The target was the Phage-Barnase-EndoU-ColicinE5/D-RelE like nuclease 3 domain-containing protein of Lentilactobacillus kisonensis, or possibly one domain of it, and the binder was a 69-residue helical miniprotein.

Target sequence: MDFSEDKAKWAIRLIQIAYQKNEIRPHFRAGDRGQMQPTKTQNYLRSHGLTYRKVLSDAVQQLANSSMLRFRDPSPNYFLLNHEGYVFDFLVSLYDDEIYIKFSFFVRNDKQFVVFESFHKTDKSDFSDFMDLRR

Starting binder: MSKEEKFLKELLAYAREAKELGRFGRNIDEEMIEIFKEFMRKKIRESGLERLLKYEEELVEIFKKILKE

Folding the sequences together gives this model.
Amino acid sequence: MDFSEDKAKWAIRLIQIAYQKNEIRPHFRAGDRGQMQPTKTQNYLRSHGLTYRKVLSDAVQQLANSSMLRFRDPSPNYFLLNHEGYVFDFLVSLYDDEIYIKFSFFVRNDKQFVVFESFHKTDKSDFSDFMDLRR
Amino acid sequence: MSKEEKFLKELLAYAREAKELGRFGRNIDEEMIEIFKEFMRKKIRESGLERLLKYEEELVEIFKKILKE
Repeated sequence: MDFSEDKAKWAIRLIQIAYQKNEIRPHFRAGDRGQMQPTKTQNYLRSHGLTYRKVLSDAVQQLANSSMLRFRDPSPNYFLLNHEGYVFDFLVSLYDDEIYIKFSFFVRNDKQFVVFESFHKTDKSDFSDFMDLRR
Repeated sequence: MSKEEKFLKELLAYAREAKELGRFGRNIDEEMIEIFKEFMRKKIRESGLERLLKYEEELVEIFKKILKE
């Protein structure tokens, strides 16, 4: 019994709703321990002259419309062990690259948060467990 | 276990997964309901329980109730 595709469709709808409400928050930093080094996302955006607004808009559009979207089963949010949540990640084609996209979802003080955490070119060896999402 | 019991167990498992994700969305919209309907139709047909298709809206209301709990 495999609900992973339907969970991905649910996550995409929740991301769309949060985007429409202007409630998605960026977090492209590695946290306090990793502040000395740029993340893959920071490097990708800088080296391609991309802004947060541009990549958020393009990511949401691909999640909504792409025939080439891949997904995997959600994982627990490792950085928020005391605040229950999930990570949903995707692979899309954008800017002539295969792009890894990550959003996290959590609840804190009865409020929902959708956080845009990653947007960068993939290494295919790290993502062999992704499946095609059928529309 | 009967075909009907197996279908109900799968539907409940789906609803539990959807409820967990629904913690991040307070209101279920029509698009999310359509995703549930496609799952339910697929499972009904796979199980040979096509007579249950006429009860689709009742099953949707049960799903909505589980999500609110």

The site spanned a target helix bearing D6, K7, K9, W10 and R13, the nearby loop residue F3, and a neighbouring patch, mostly strands, that included Y86, F88, F105, F106, V107 and Q112. The binder met it with its first two helices and the loop between them.

All structures and binding changes were computed, not measured in the lab. Each mutant was a variant of the binder, made from and compared with the best design so far, called the template.

## Mutant 1: E20K+F39W

The first pair, E20K+F39W, was predicted to help binding. In the binder's first helix, K20 lay against target Y86 as the glutamate had. In the second, W39 took over the phenylalanine's contact with target F3, while binder E10 lost touch with target M1. The larger ring may have covered F3 better, but the partners at both positions were unchanged and neither substitution was tested alone. Both entered the template.

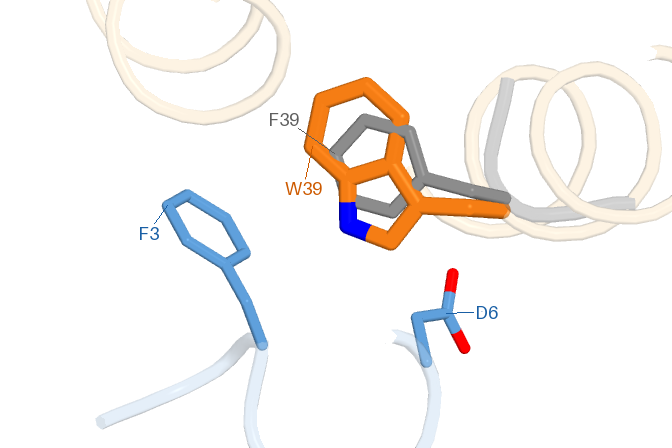
F39W beside target F3 and D6, with the old side chain in gray, the new one in orange and target residues in blue. Dashes in these pictures mark polar contacts in a single prediction; only those that persist from model to model count as bonds in the text.

## Mutant 2: R26K

With R26K applied, predicted binding was maintained. The arginine, in the binder's loop, had formed a hydrogen bond to the backbone of target D110, whereas the lysine only grazed target Q112. That bond apparently contributed little, and the template kept R26.

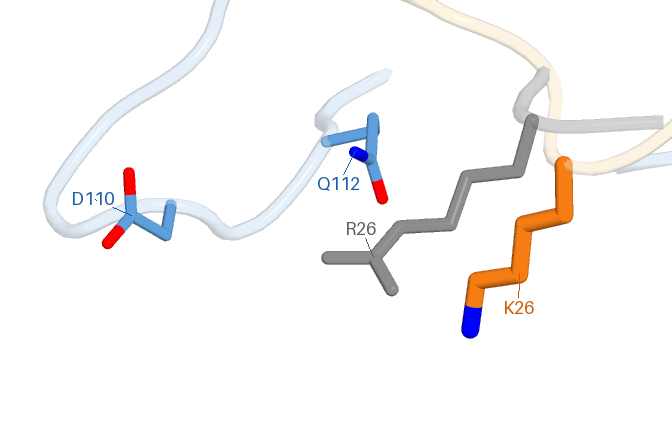
R26K with target D110 and Q112.

## Mutant 3: M32K

Carrying M32K, the modelled complex appeared far less stable than the template's. The methionine, in the binder's second helix, had rested against target W10, R13 and L14. With lysine, the binder could not be placed reliably at all. A positive charge was probably unwelcome between greasy side chains and next to an arginine. M32 stayed.

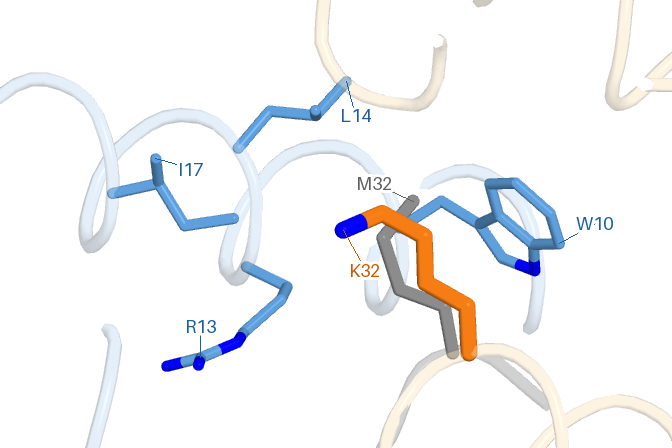
M32K, laid onto the earlier design's pose, with target W10, R13, L14 and I17.

## Mutant 4: G22A

G22A made the binder a better predicted partner for the target. The glycine, late in the binder's first helix, had made no consistent contact, and the alanine only brushed target W10. So light a touch hardly explained the gain, which may instead have come from alanine's greater preference for a helix. A22 was carried forward.

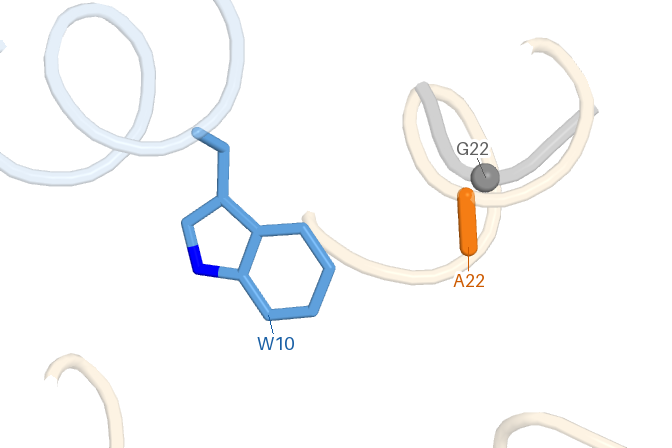
G22A next to target W10.

## Mutant 5: R26K on the updated template

The R26K variant, modelled again, seemed no different as a binder. This time the arginine had formed a salt bridge with target E23 while sitting near the like charge of target K21, and the lysine held no lasting contact. The arginine's shifting partners suggested a loosely placed side chain that anchored little. The template was unchanged.

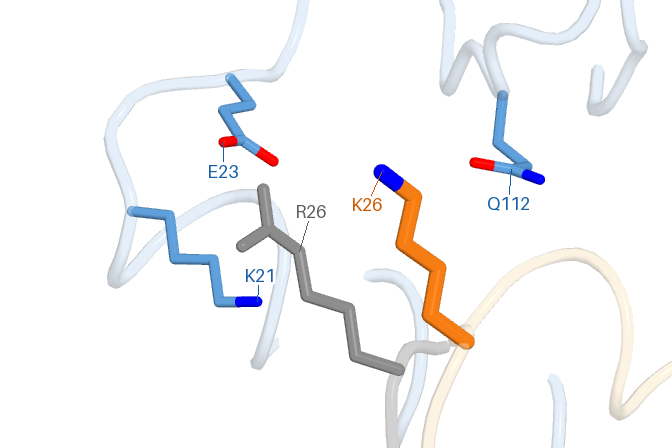
R26K with target K21, E23 and Q112.

## Mutant 6: R23E

R23E was predicted to hurt binding. Near the end of the binder's first helix, the arginine had lain along target E84 and formed a salt bridge with it. The glutamate lost both interactions, though the backbone hydrogen bond with target Q112 survived. Placing one acid near another was the likely cost, and R23 was retained.

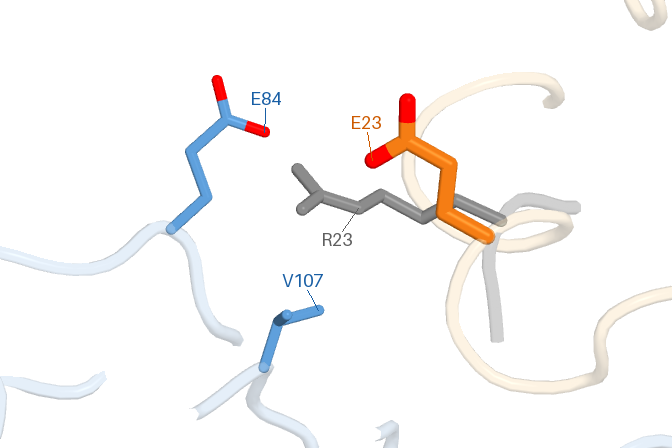
R23E with target E84 and V107.

## Mutant 7: F24W

With F24W in place, expected binding was reduced. The phenylalanine, at the end of the binder's first helix, had sat against target Y86, F105, F106 and V107. The tryptophan left Y86, kept the others, reached target G85 and Q112, and formed a backbone hydrogen bond with Q112. Binder L21 also gained contact with target W10. The added contacts brought no benefit, perhaps because the larger ring fitted awkwardly. F24 stayed.

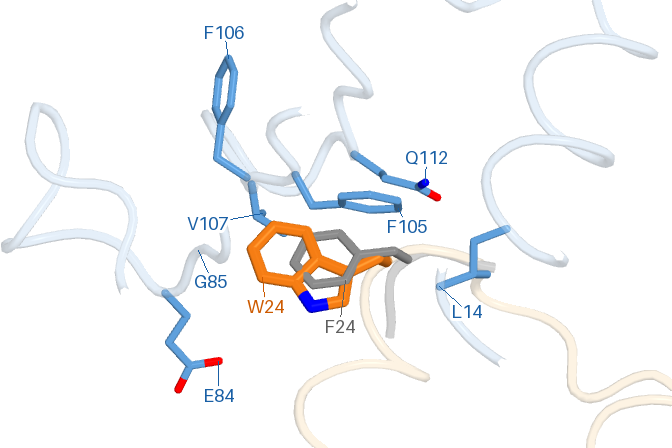
F24W among target L14, E84, G85, F105, F106, V107 and Q112.

## Mutant 8: E31Q

Carrying E31Q, the modelled complex appeared as stable as before. The glutamine, early in the binder's second helix, still lay against target R13 but could not keep the glutamate's salt bridge. Binder D29 gained contact with target I17, and binder R23 lost its backbone hydrogen bond with target Q112. The charge at 31 seemed dispensable, possibly because binder D29 offered R13 another acid. The template kept E31.

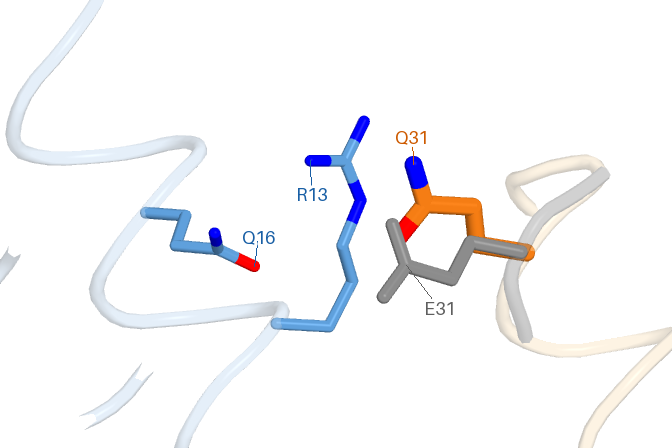
E31Q beside target R13 and Q16.

## Mutant 9: A18M

A18M improved predicted binding. The alanine, in the binder's first helix, had reached only target W10, while the methionine extended to target D6 and K7 as well. Binder L21 and, from the third helix, L67 also came against W10, and binder E10 met target F3. A long, flexible, nonpolar side chain probably filled spare room along the target helix. M18 joined the template.

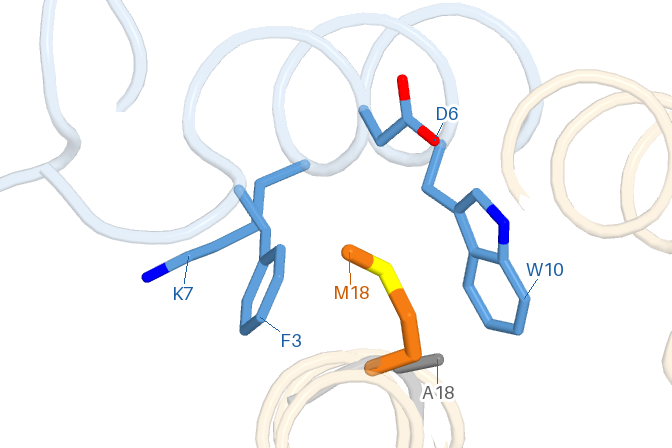
A18M with target F3, D6, K7 and W10.

## Mutant 10: M32Q

The M32Q variant seemed, in the model, neither a stronger nor a weaker binder. The glutamine kept the methionine's contacts with target W10 and R13 but not L14, and binder I28 slipped off W10. Since a neutral polar residue of similar size was tolerated, the trouble with M32K was more likely its charge than the loss of methionine. M32 was kept.

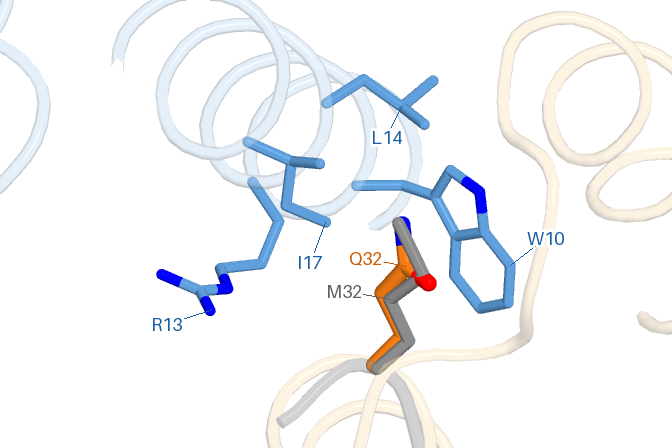
M32Q with target W10, R13, L14 and I17.

## Mutant 11: M18F+R23K

Together, M18F+R23K were predicted to weaken binding. Binder F18 kept the methionine's contacts with target D6, K7 and W10 and added target F3, which binder E10 no longer touched. Binder K23 exchanged the arginine's contact with target V107 for a salt bridge with target E84, keeping the backbone bond to Q112. A rigid ring at 18 may have crowded the site, but this pair alone could not assign the loss. Neither substitution was kept.

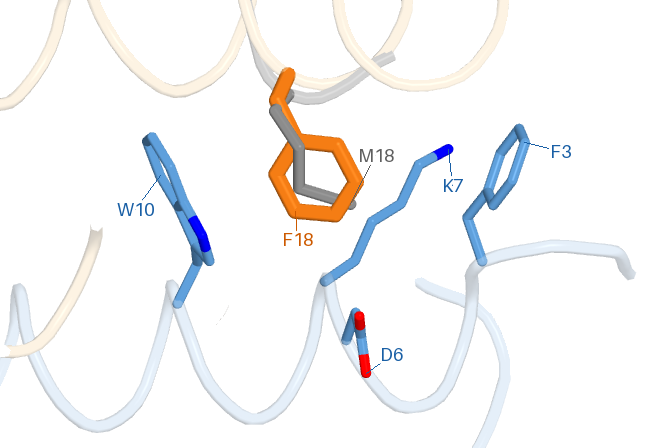
M18F with target F3, D6, K7 and W10.

## Mutant 12: E31L

With E31L, binding was presumably reduced in the model. The leucine still touched target R13, without the salt bridge. Binder D29 stopped lying against R13 and binder M18 came away from target D6 and W10, although binder R23 gained contact with target E84. Glutamine had lost the same bridge harmlessly on an earlier template, so the position seemed to need polarity more than charge. E31 stayed.

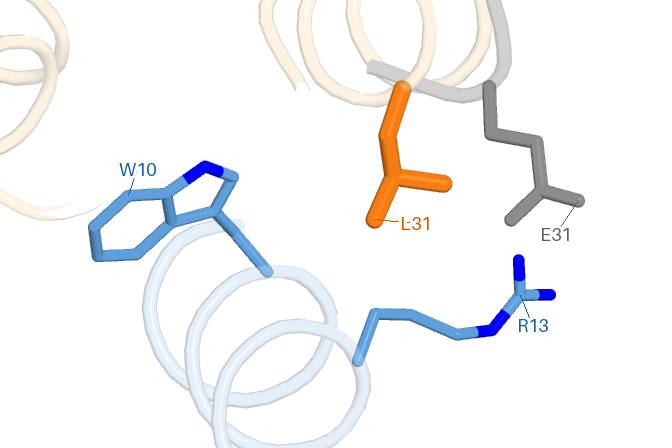
E31L with target W10 and R13, the old binder laid onto the new pose.

## Mutant 13: R23K

Carrying R23K alone, the complex was predicted to be about as stable as the template's. The lysine again gave up target V107, paired with target E84 and preserved the backbone bond to Q112. Either basic residue therefore seemed to suit this position, which pointed to M18F as the likely cause of the loss in mutant 11. The template kept R23.

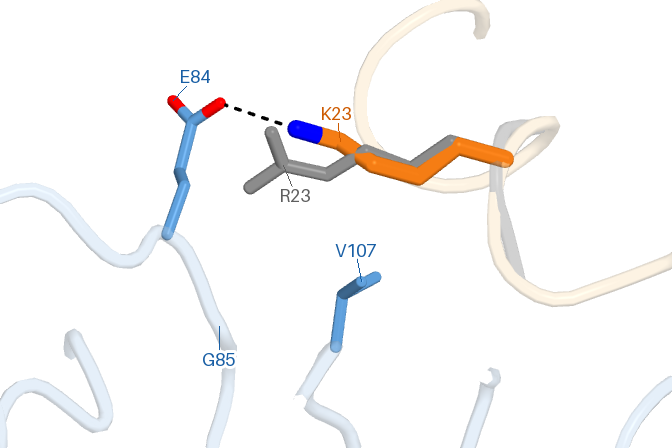
R23K with target E84, G85 and V107.

## Mutant 14: F24G

F24G left predicted binding essentially unchanged. The glycine abandoned the ring's contacts with target Y86, F105, F106 and V107. Elsewhere, binder L21 left target W10 and formed a backbone hydrogen bond with target Q112, binder A22 settled against W10, and binder M32 formed a backbone hydrogen bond with W10. These adjustments may have compensated. With F24W in mind, extra bulk here seemed costlier than no side chain at all. F24 remained.

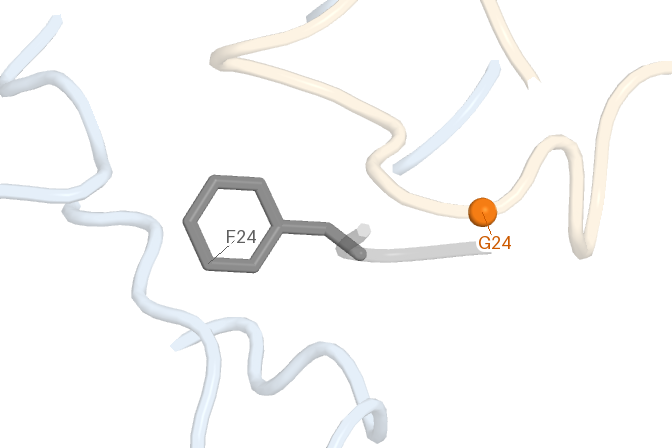
F24G, the old binder laid onto the new pose, with no target residue close enough to be drawn.

## Mutant 15: L67A

The L67A variant was seemingly no different in computed binding. The leucine, near the end of the binder's third helix, had touched target W10, which the alanine no longer reliably reached. This contact was probably peripheral, as several other binder residues surrounded the tryptophan. L67 was retained.

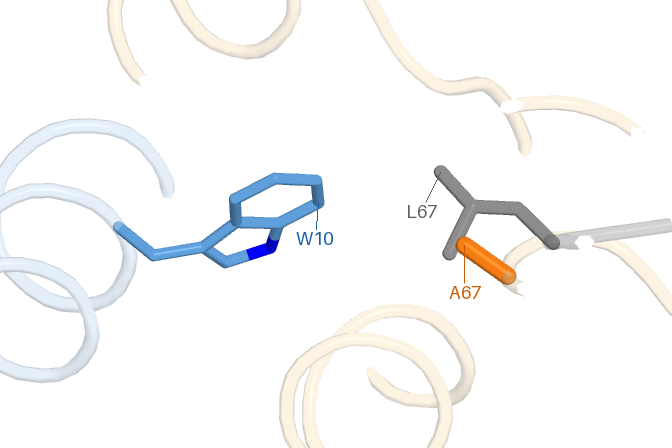
L67A with target W10.

## Mutant 16: A22D+R23K

The pair A22D+R23K made no clear difference to predicted binding. Binder D22 lay against target L14, where the alanine had skimmed W10. Binder K23 added a salt bridge with target E84 while keeping V107 and the backbone bond to Q112.

Nearby, binder F24 traded target Y86 and F105 for D110, binder N27 reached target L14, and binder L21 exchanged target W10 for a backbone bond to Q112. As R23K alone was neutral, aspartate seemed tolerated at 22, so the earlier gain may have come from replacing a flexible glycine. The template was unchanged.

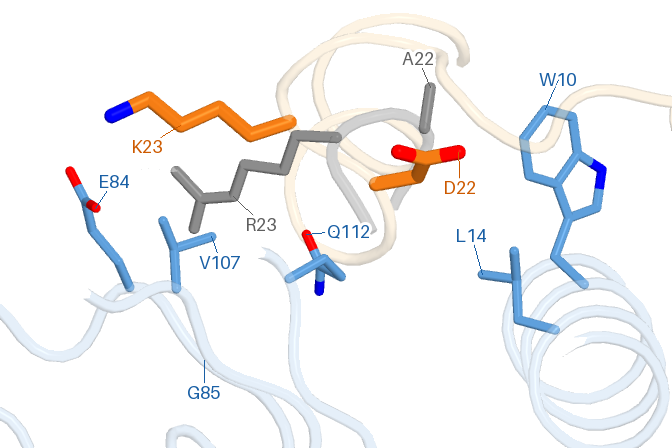
A22D+R23K with target W10, L14, E84, G85, V107 and Q112.

## Mutant 17: D29H+K42L

With D29H+K42L applied, expected binding fell. In the binder's loop, H29 lost the aspartate's contact and salt bridge with target R13. In the second helix, L42 removed a positive charge near target R134 but found no partner of its own.

Binder I28 reached target L14 and I17, and binder R26 formed a backbone bond with target Q112. Meanwhile binder M18, K20 and M32 lost target W10, Y86 and R13, respectively. The broken salt bridge was a plausible cause, though neither substitution was isolated. Both were dropped.

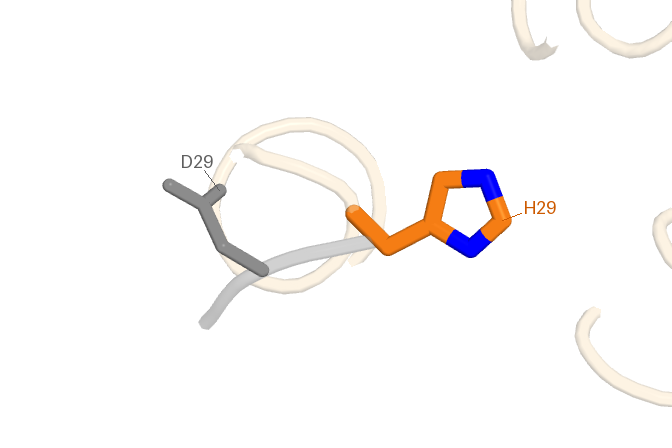
D29H, the old binder laid onto the new pose, with no target residue close enough to be drawn.

## Mutant 18: M18S+D29E

Carrying M18S+D29E, the modelled complex appeared far less stable. Binder S18 touched only target W10, giving up D6 and K7. Binder E29 kept its charge yet lost target R13, perhaps because the longer acid was poorly positioned. Binder I28 moved from W10 to target L14 and I17, binder M32 left R13, and binder E10 left target F3. Both substitutions removed contacts with the target helix, and their shares of the loss could not be separated. Neither was kept.

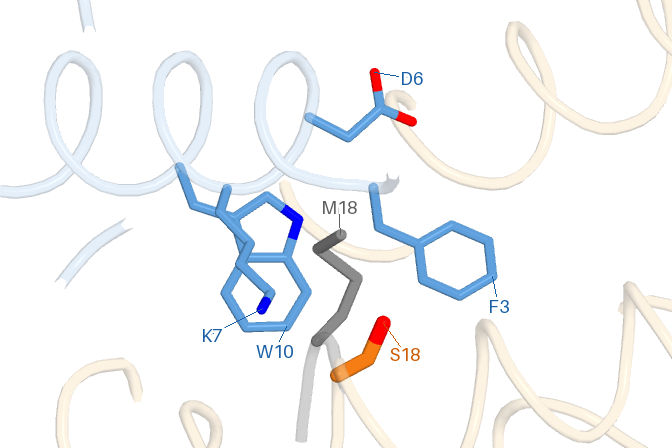
M18S with target F3, D6, K7 and W10.

## The best design and what the target wanted

The best design was mutant 9, carrying A18M+E20K+G22A+F39W. Its interface was modelled with confidence, and its predicted binding was far better than the starting binder's.

Final binder: MSKEEKFLKELLAYAREMKKLARFGRNIDEEMIEIFKEWMRKKIRESGLERLLKYEEELVEIFKKILKE

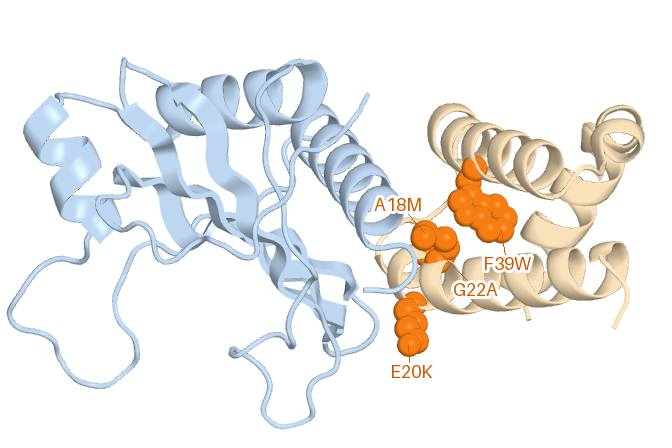
The whole final complex, with the target in pale blue, the binder in pale orange and the side chains that differ from the start as orange spheres.

The predictions favored a largely nonpolar surround for target W10, supplied by binder M18, L21, I28, M32, I35 and F63. Position 18 did best with flexible methionine, which beat alanine, while phenylalanine and serine each appeared only in pairs that fared worse. Position 32 accepted methionine or glutamine, and lysine there was the clearest thing to avoid.

Around that core, the predictions favored polar partners for charged target residues. Facing target R13, binder position 31 accepted glutamate or glutamine but not leucine, and aspartate was the safer choice at 29, though it was never replaced alone. Near target E84, binder position 23 suited arginine or lysine and not glutamate. At 22, alanine was preferred to glycine.

Binder W39 against target F3 and binder K20 against target Y86 were supported only as a pair. Binder Y14 and E17, which bonded to target D6 and K7, went untested. The side chains of binder F24, R26 and L67 could each be changed at little predicted cost, but the predictions argued against enlarging position 24 to tryptophan.